How does a small helical protein grip a surface where greasy side chains lie right beside amides and a carboxylate? It has to cover the hydrocarbon without leaving the polar groups stranded from water or a partner. That is the problem posed by our target, a MoaD/ThiS family protein from Bacteroidota.

Here is the target: MKIHVLTFGVINEIISDNNFEVESACTVLQLRNYLNTHHTALMELPYLIAVNNAIAPEQLILDAEDEIALLPPFSGG

And here is the starting minibinder, 73 residues long: SRRAAIEELLRQMRAQAGENSFEDFVMIQKYAFWPYAETEEERRRFEDVLRRGRAGEIKDPDELLREIREVFQ

Structure prediction before any mutation:
């Protein structure tokens, strides 16, 4: 399954290729683990993963048509 | 409270304004505030603010955040 990931802020400096091939039942947690392994600078940045219009739970299964965004952390709150 | 959470998020967004391009800043507000848009009117008004921000009709972060606050008043 091919996905495209939107990146914002400092994450644009870490990720240069925004297209990934993942397994067809990839969860948000599996995507996070994949990204952290391939871009170890992300491990030190508590970035957020949004799917469509909202921050996504870790167990959410991604669809190829989902809008996926990586966001820098909102300060506090 | 919902009001207190919205005001704190607005404060946090204002504090990080300028760390990103304005286009990126507008998109960050989409993901941050969408969970608070609970009624059809709030969703419609919020989408209009975002559209005007993306179109350059709203030109600075303070104005954008002021408009967002008004959606949720």
């Amino acid at each position: 399954m091919k996905i495209h990931v939107l990146t914002f802020g400092v994450i644009n400096e870490i990720i240069s290729d925004n297209n990934f091939e993942v397994e067809s039942a990839c969860t948000v947690l599996q995507l996070r683990n994949y990204l952290n392994t391939h871009h170890t600078a992300l491990m030190e940045l508590p970035y957020l993963i949004a799917v469509n219009n909202a921050i996504a739970p870790e167990q959410l299964i991604l669809d190829a048509e989902d809008e996926i965004a990586l966001l820098p952390p909102f300060s506090g709150g | 409270s919902r009001r207190a959470a919205i005001e704190e998020l607005l404060r946090q967004m204002r504090a990080q304004a300028g760390e990103n391009s304005f286009e990126d800043f507008v998109m960050i507000q989409k993901y941050a505030f969408w969970p608070y848009a609970e009624t059809e009117e709030e969703r419609r008004r919020f989408e209009d603010v975002l559209r005007r921000g993306r179109a350059g009709e709203i030109k600075d972060p303070d104005e954008l955040l002021r408009e967002i606050r008004e959606v949720f008043q």

Every structure we discuss is modelled, and every verdict on binding is a prediction drawn from those models, with nothing measured.

At the outset, the binder's helix 2 makes most of the contact. Its Asp24 and Met27 rest on target Phe8, while Ile28 and Ala32 meet target Phe74, as does Met13 from helix 1. Binder Tyr31 lies across target Phe8, Ala50, Ala69 and Leu71, and both it and Lys30 reach target Glu67. Each step makes replacements in the parent, the best design so far.

## Step 1: Positions 20 and 24

We begin with p.Asn20Ser + p.Asp24Asn, which ranks worse. In the parent, loop residue Asn20 grazes target Gly9 and Asp24 lies against target Phe8. The variant cannot be placed reliably, so its contacts offer no explanation. We keep the starting design.

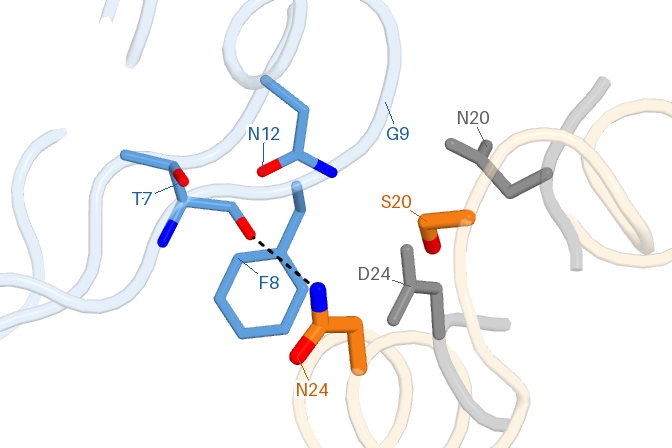
Here p.Asn20Ser + p.Asp24Asn appears near target Phe8, Gly9 and Asn12, with old side chains gray, new ones orange and target residues blue. These views use one predicted model apiece and draw its polar contacts as dashes; the text counts only contacts that most of the models share.

## Step 2: Positions 5 and 36

With p.Ala5Glu + p.Tyr36Leu, the ranking is essentially unchanged. Neither position 5 in helix 1 nor position 36 in helix 2 touches the target consistently, before or after, which fits a neutral result. The parent stays.

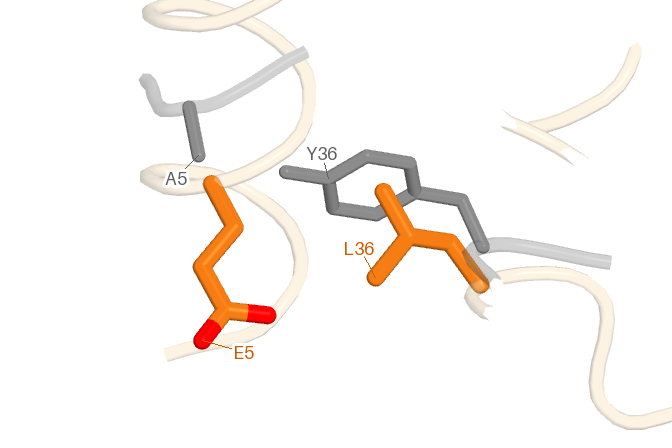
The replacements p.Ala5Glu + p.Tyr36Leu, with no target residue near enough to draw.

## Step 3: Positions 35 and 36

The pair p.Pro35Asp + p.Tyr36Leu gives a far better predicted binder. Asp35 only brushes target Ala54 and Leu36 makes no lasting contact, but binder Lys30 gains a hydrogen bond to target Asn53. Perhaps removing proline lets helix 2 settle differently, though neither replacement is tested alone. Both are carried forward.

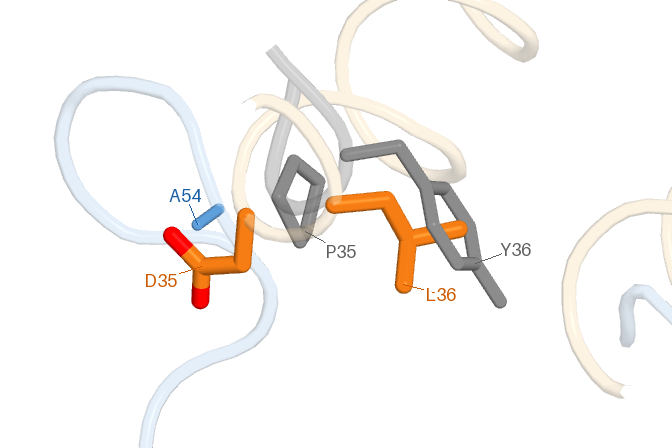
A view of p.Pro35Asp + p.Tyr36Leu with target Ala54.

## Step 4: Positions 27 and 31

The calculation disfavors p.Met27Gly + p.Tyr31Phe. Glycine gives up most of methionine's contact with target Phe8. Phe31 keeps the ring's neighbors but, lacking a hydroxyl, loses the hydrogen bond to target Glu67. Either loss could matter, as could glycine's tendency to loosen a helix. Binder Ile28 now reaches Phe8, apparently without making up the difference.

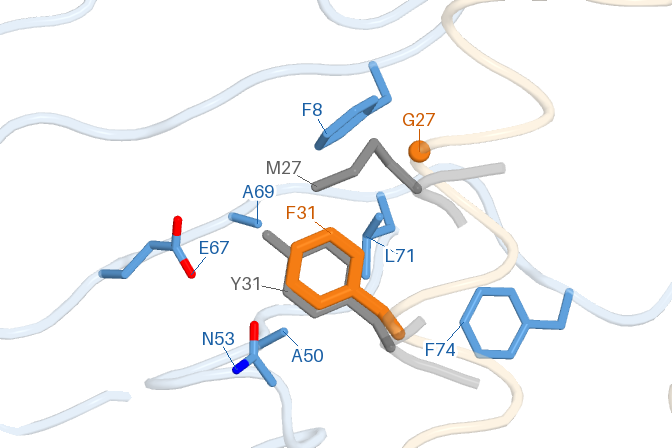
Target Phe8, Glu67 and Leu71 around p.Met27Gly + p.Tyr31Phe.

## Step 5: Positions 13 and 16

Over in helix 1, p.Met13Ile + p.Gln16His ranks far worse. The parent's Met13 leans on target Phe74, and Gln16 hydrogen-bonds to the backbone of target Pro73 and Phe74. The shorter, branched isoleucine scarcely reaches Phe74, and histidine touches it without those bonds. Binder Tyr31 also loses its bond to target Glu67, so the cost may be spread across the interface.

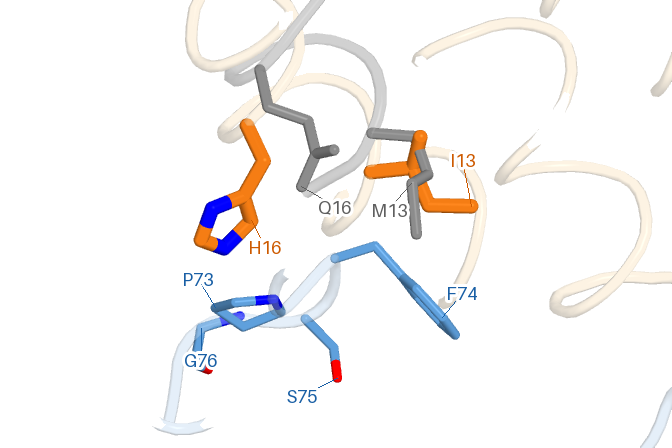
The pair p.Met13Ile + p.Gln16His beside target Pro73, Phe74 and Ser75.

## Step 6: Positions 13 and 16 again

At the same sites, p.Met13Glu + p.Gln16Ser makes a far poorer predicted binder. No trustworthy bound arrangement emerges. Plausibly, a charge is unwelcome beside target Phe74, and serine is too short to reach the backbone as glutamine does.

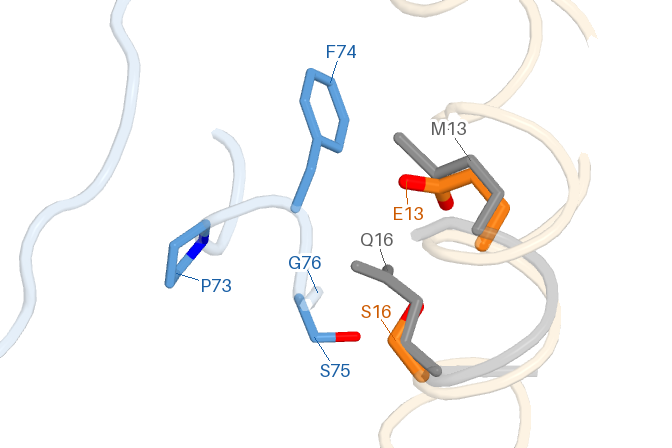
The pair p.Met13Glu + p.Gln16Ser beside target Pro73, Phe74 and Ser75.

## Step 7: Positions 32 and 34

Back in helix 2, p.Ala32Trp + p.Trp34Gln is expected to hurt a great deal. Trp32 extends beyond target Phe74 to Leu48 and Ile55, but Gln34 keeps only a trace of the old ring's contact with target Asn53 and none with Ala54. Binder Gln16 loses its hydrogen bond to Phe74, and Ile28 its contact there. The bulky Trp32 may be displacing its neighbors, so new contacts need not mean a better fit.

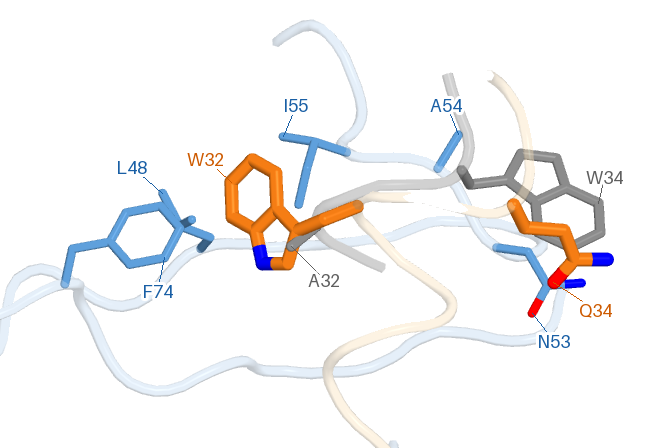
Target Leu48, Asn53, Ile55 and Phe74 around p.Ala32Trp + p.Trp34Gln.

## Step 8: Positions 24 and 30

Next comes p.Asp24Leu + p.Lys30Arg, which ranks far worse. In the parent, Asp24 hydrogen-bonds to the backbone of target Gly9, and Lys30 bonds to target Asn53 while forming a salt bridge with Glu67. A leucine side chain cannot hydrogen-bond, but the variant's placement is too uncertain to assign a cause.

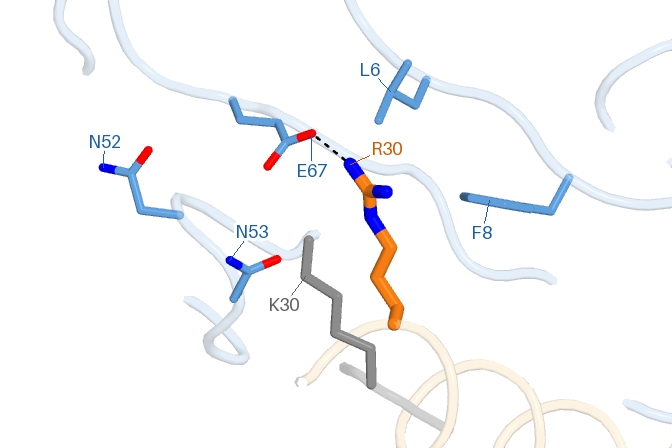
A view of p.Lys30Arg with target Asn52, Asn53 and Glu67.

## Step 9: Positions 15, 30, 32 and 35

The calculation favors p.Ala15Ser + p.Lys30Arg + p.Ala32Phe + p.Asp35Pro, and this becomes the parent. Where alanine meets only target Phe74, Phe32 also reaches Leu48, Ile55 and Leu71. A phenyl ring suits that hydrophobic cluster and is a likely contributor, although it is not isolated here.

Meanwhile, the restored Pro35 rests on target Ala54, so proline is evidently acceptable there. Ser15 makes no steady contact, and Arg30 keeps the bond to target Asn53 without the salt bridge. Binder Ile28 gains target Phe8, while Gln16 loses its bond to target Pro73.

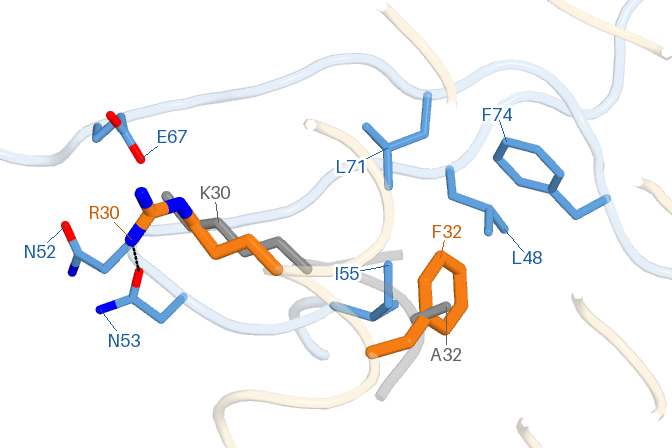
Target Leu48, Asn53, Ile55, Leu71 and Phe74 around p.Lys30Arg + p.Ala32Phe.

## Step 10: Positions 24, 31, 34 and 66

The combination p.Asp24Glu + p.Tyr31Glu + p.Trp34Phe + p.Arg66Glu is strongly disfavored by the calculation, and yields no dependable complex. The parent's Tyr31 covers target Phe8, Ala50, Ala69 and Leu71, where a carboxylate would probably be costly to bury. Positions 24 and 34 also touch the target and may contribute, whereas Arg66, in helix 4, has no steady contact.

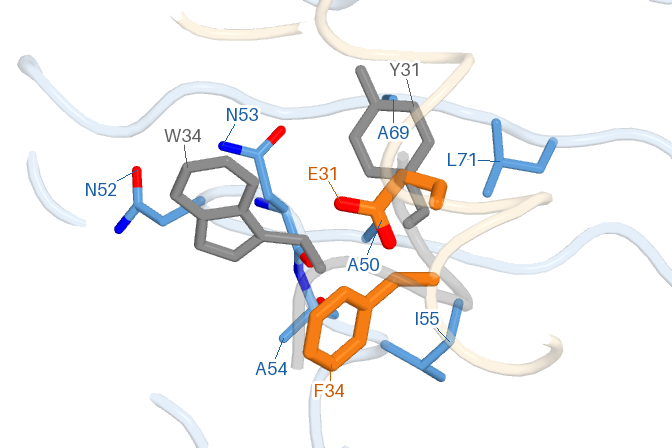
A view of p.Tyr31Glu + p.Trp34Phe with target Ala50, Asn53, Ala69 and Leu71.

## Step 11: Positions 19 and 24

With p.Glu19Ser + p.Asp24Gly we get a poorer predicted binder. Position 19 trades a glancing contact with target Pro73 for one with Gly9. Gly24 loses the hydrogen bond to Gly9 and most of the contact with target Phe8, which binder Tyr31 also leaves. Binder Asn20 picks up a bond to Gly9 and Ile28 reaches target Leu71, so uncovering Phe8 may be the larger cost.

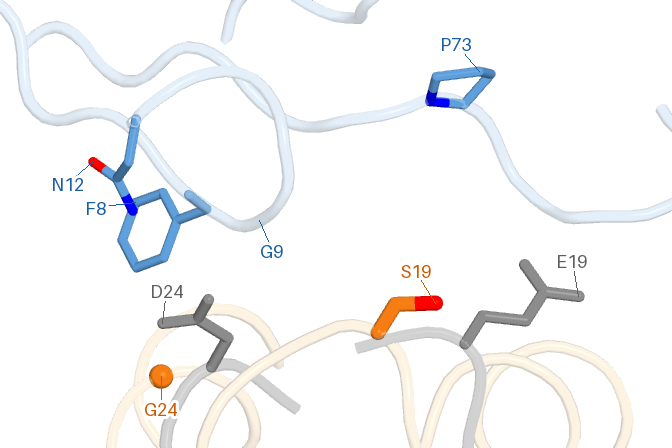
The pair p.Glu19Ser + p.Asp24Gly near target Phe8, Gly9 and Pro73.

## Step 12: Positions 20 and 34

The replacements p.Asn20Val + p.Trp34Thr are expected to hurt. Val20 still skims target Gly9 and Pro72, but no longer Val10 or Phe74. Thr34 meets target Asn53 as tryptophan does. It may cover less surface, but these contacts do not clearly explain the result.

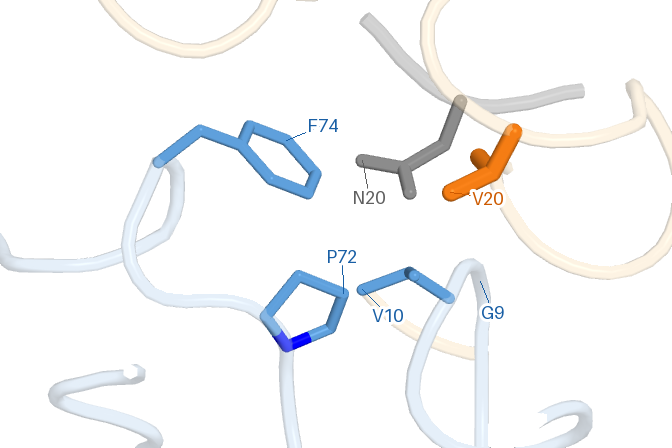
Target Gly9, Val10, Pro72 and Phe74 around p.Asn20Val.

## Step 13: Positions 19, 24, 31 and 32

Together, p.Glu19Gln + p.Asp24Asn + p.Tyr31Glu + p.Phe32Ile rank far worse, leaving the binding geometry unresolved. The rings at 31 and 32, which span the target's hydrophobic strand residues, vanish at once. That is a reasonable suspect, although Asp24 and the peripheral Glu19 change too.

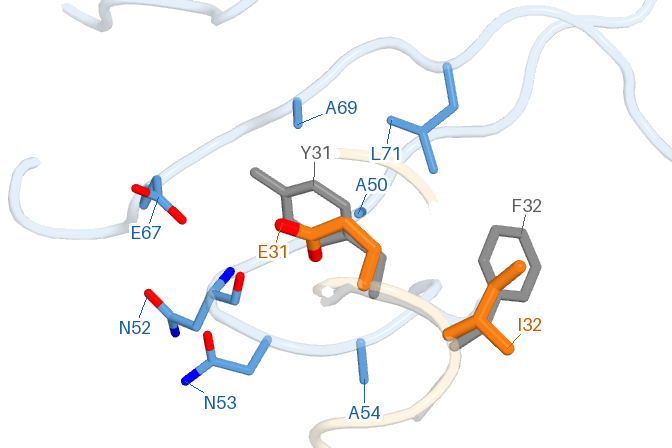
The variant laid onto the parent's pose, showing p.Tyr31Glu + p.Phe32Ile with target Ala50, Glu67, Ala69 and Leu71.

## Step 14: Positions 20, 30, 32 and 47

The set p.Asn20Tyr + p.Arg30Lys + p.Phe32Ala + p.Glu47Ala ranks worse. Tyr20 settles against target Gly9 and Pro72, Lys30 pairs with target Glu67, and binder Gln12 gains target Ser75. Position 47, in helix 3, stays out of contact. But Ala32 gives up target Leu48, Ile55 and Leu71, and Asp24 loses its bond to Gly9. The missing ring seems the likeliest cost.

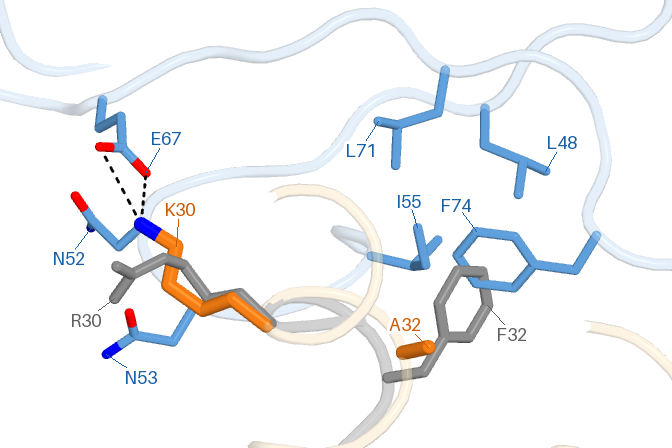
A view of p.Arg30Lys + p.Phe32Ala with target Leu48, Ile55, Glu67 and Phe74.

## Step 15: Positions 20 and 30

The pair p.Asn20Leu + p.Arg30Lys ranks better and becomes the parent. Leu20 lightly touches target Gly9 and Pro72, and binder Ile28 gains target Leu71. Lys30 exchanges arginine's bond to target Asn53 for a salt bridge with Glu67. Either replacement could supply the gain. As in step 14, lysine returns and Asp24 loses its bond to Gly9, yet here Phe32 remains, which supports our suspicion about that ring.

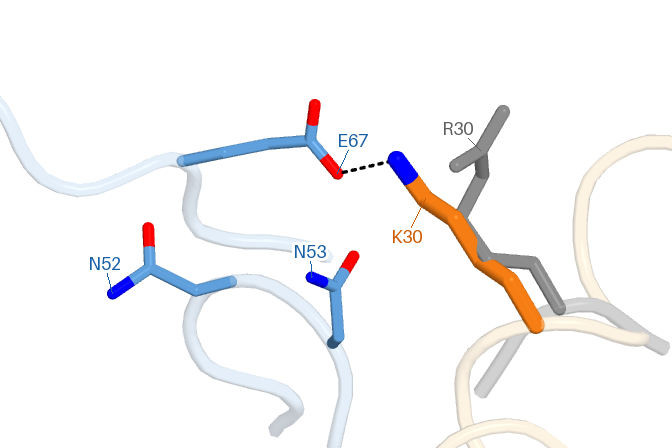
Target Asn52, Asn53 and Glu67 beside p.Arg30Lys.

## Step 16: Positions 30 and 32

The calculation strongly disfavors p.Lys30Phe + p.Phe32Leu, and finds no convincing way to seat the binder. Phenylalanine cannot replace lysine's charge opposite target Glu67, and leucine may span the cluster around target Leu48 and Phe74 less fully than a ring.

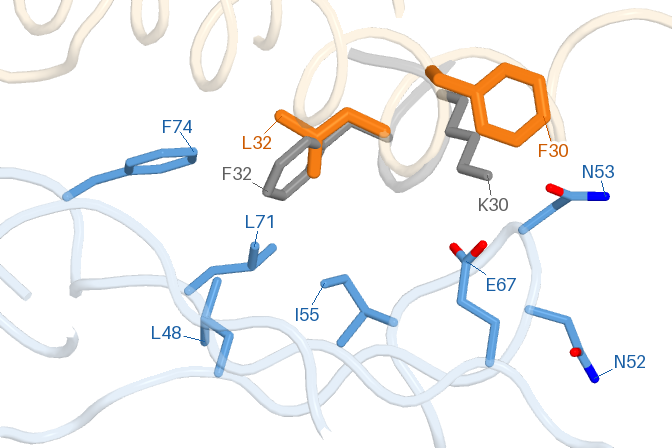
The variant laid onto the parent's pose, showing p.Lys30Phe + p.Phe32Leu with target Leu48, Glu67 and Phe74.

## Step 17: Positions 24 and 27

From p.Asp24Phe + p.Met27Gln comes a far poorer predicted binder, sitting in a different pose. Both parent residues rest on target Phe8. Now Phe24 lies against target Ala50, Asn53 and Glu67, and Gln27 just grazes Asn53. The new ring may be competing for the patch that binder Tyr31 occupies in the parent.

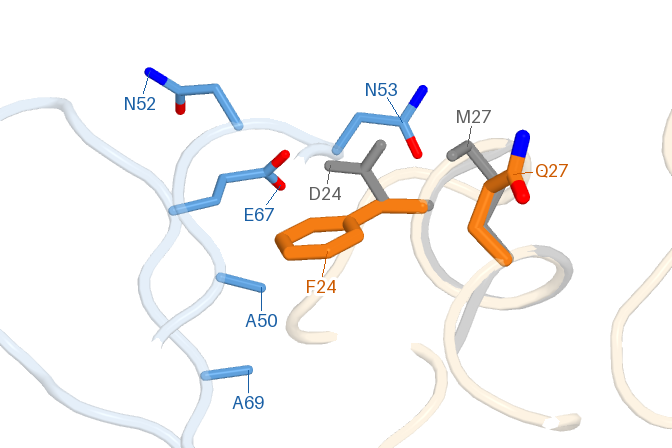
The parent laid onto the new pose, showing p.Asp24Phe + p.Met27Gln with target Ala50, Asn53 and Glu67.

## Step 18: Positions 31 and 32

The replacements p.Tyr31Pro + p.Phe32Tyr are expected to hurt severely. Besides its ring contacts, the parent's Tyr31 hydrogen-bonds to target Glu67 and, backbone to backbone, to target Ile55. Proline removes the aromatic ring and may distort the helix, while Tyr32 brings a hydroxyl to a greasy site. With no reliable model of the complex, both remain inferences.

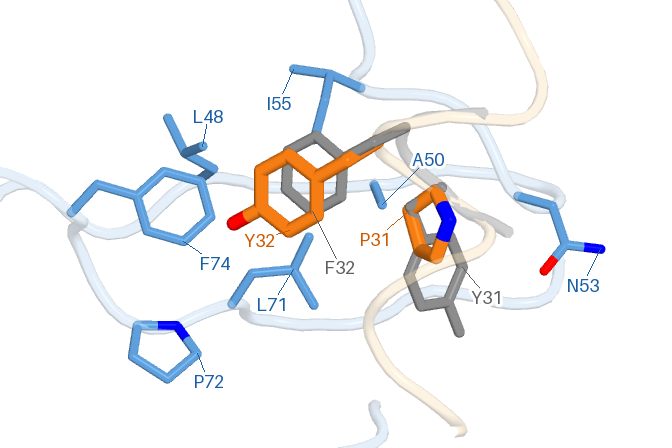
Target Leu48, Ala50, Ile55, Leu71 and Phe74 around p.Tyr31Pro + p.Phe32Tyr.

## Step 19: Positions 20 and 28

With p.Leu20Trp + p.Ile28Thr, the design ranks worse. Trp20 lies against target Leu71 and Pro72, and Thr28 keeps isoleucine's partners, target Phe8 and Leu71. The contacts alone do not explain this, though threonine's polarity may suit those partners poorly.

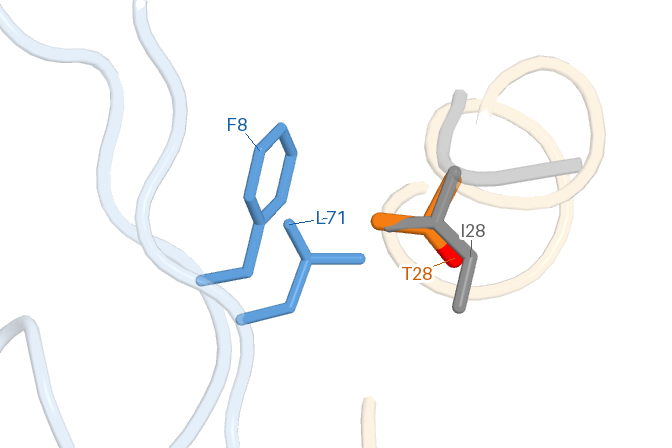
A view of p.Ile28Thr with target Phe8 and Leu71.

## What this target wants

The best design is the one from step 15, a far better predicted binder than the start, with a confidently modelled interface. Its net changes are p.Ala15Ser + p.Asn20Leu + p.Ala32Phe + p.Tyr36Leu.

Here is its sequence: SRRAAIEELLRQMRSQAGELSFEDFVMIQKYFFWPLAETEEERRRFEDVLRRGRAGEIKDPDELLREIREVFQ

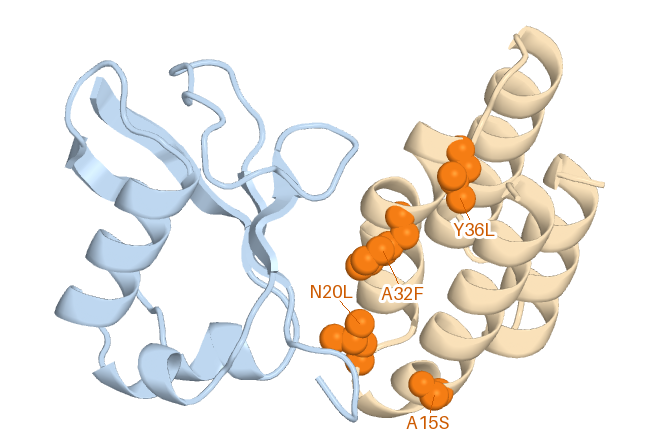
The whole final complex, with the target pale blue, the binder pale orange and side chains that differ from the start as orange spheres.

The predictions favor a helix with an aromatic pair at its center. Binder Tyr31 covers target Ala50, Ala69 and Leu71 and offers its hydroxyl to Glu67, while binder Phe32 sits among target Leu48, Ile55, Leu71 and Phe74. Alongside, the binder's compact Asp24 and hydrophobic Met27 and Ile28 cover target Phe8, and the long, flexible Met13 and Gln16 reach target Phe74.

At the polar edge, the favored design sets Lys30 opposite target Glu67, although arginine also appears in an improved design, and lays Trp34 over target Asn53. Binder position 35, beside target Ala54, accommodates proline or aspartate.

The calculation disfavors designs with glutamate or proline at binder position 31, with Phe32 exchanged for a smaller or more polar residue, or with glycine facing target Phe8. Every variant that replaces Asp24, Trp34 or the Met13 and Gln16 pair also ranks worse. Since replacements always come in groups, these preferences are inferred, but they point one way: keep the target's hydrophobic surface covered with side chains that fit, and give its polar rim suitable partners.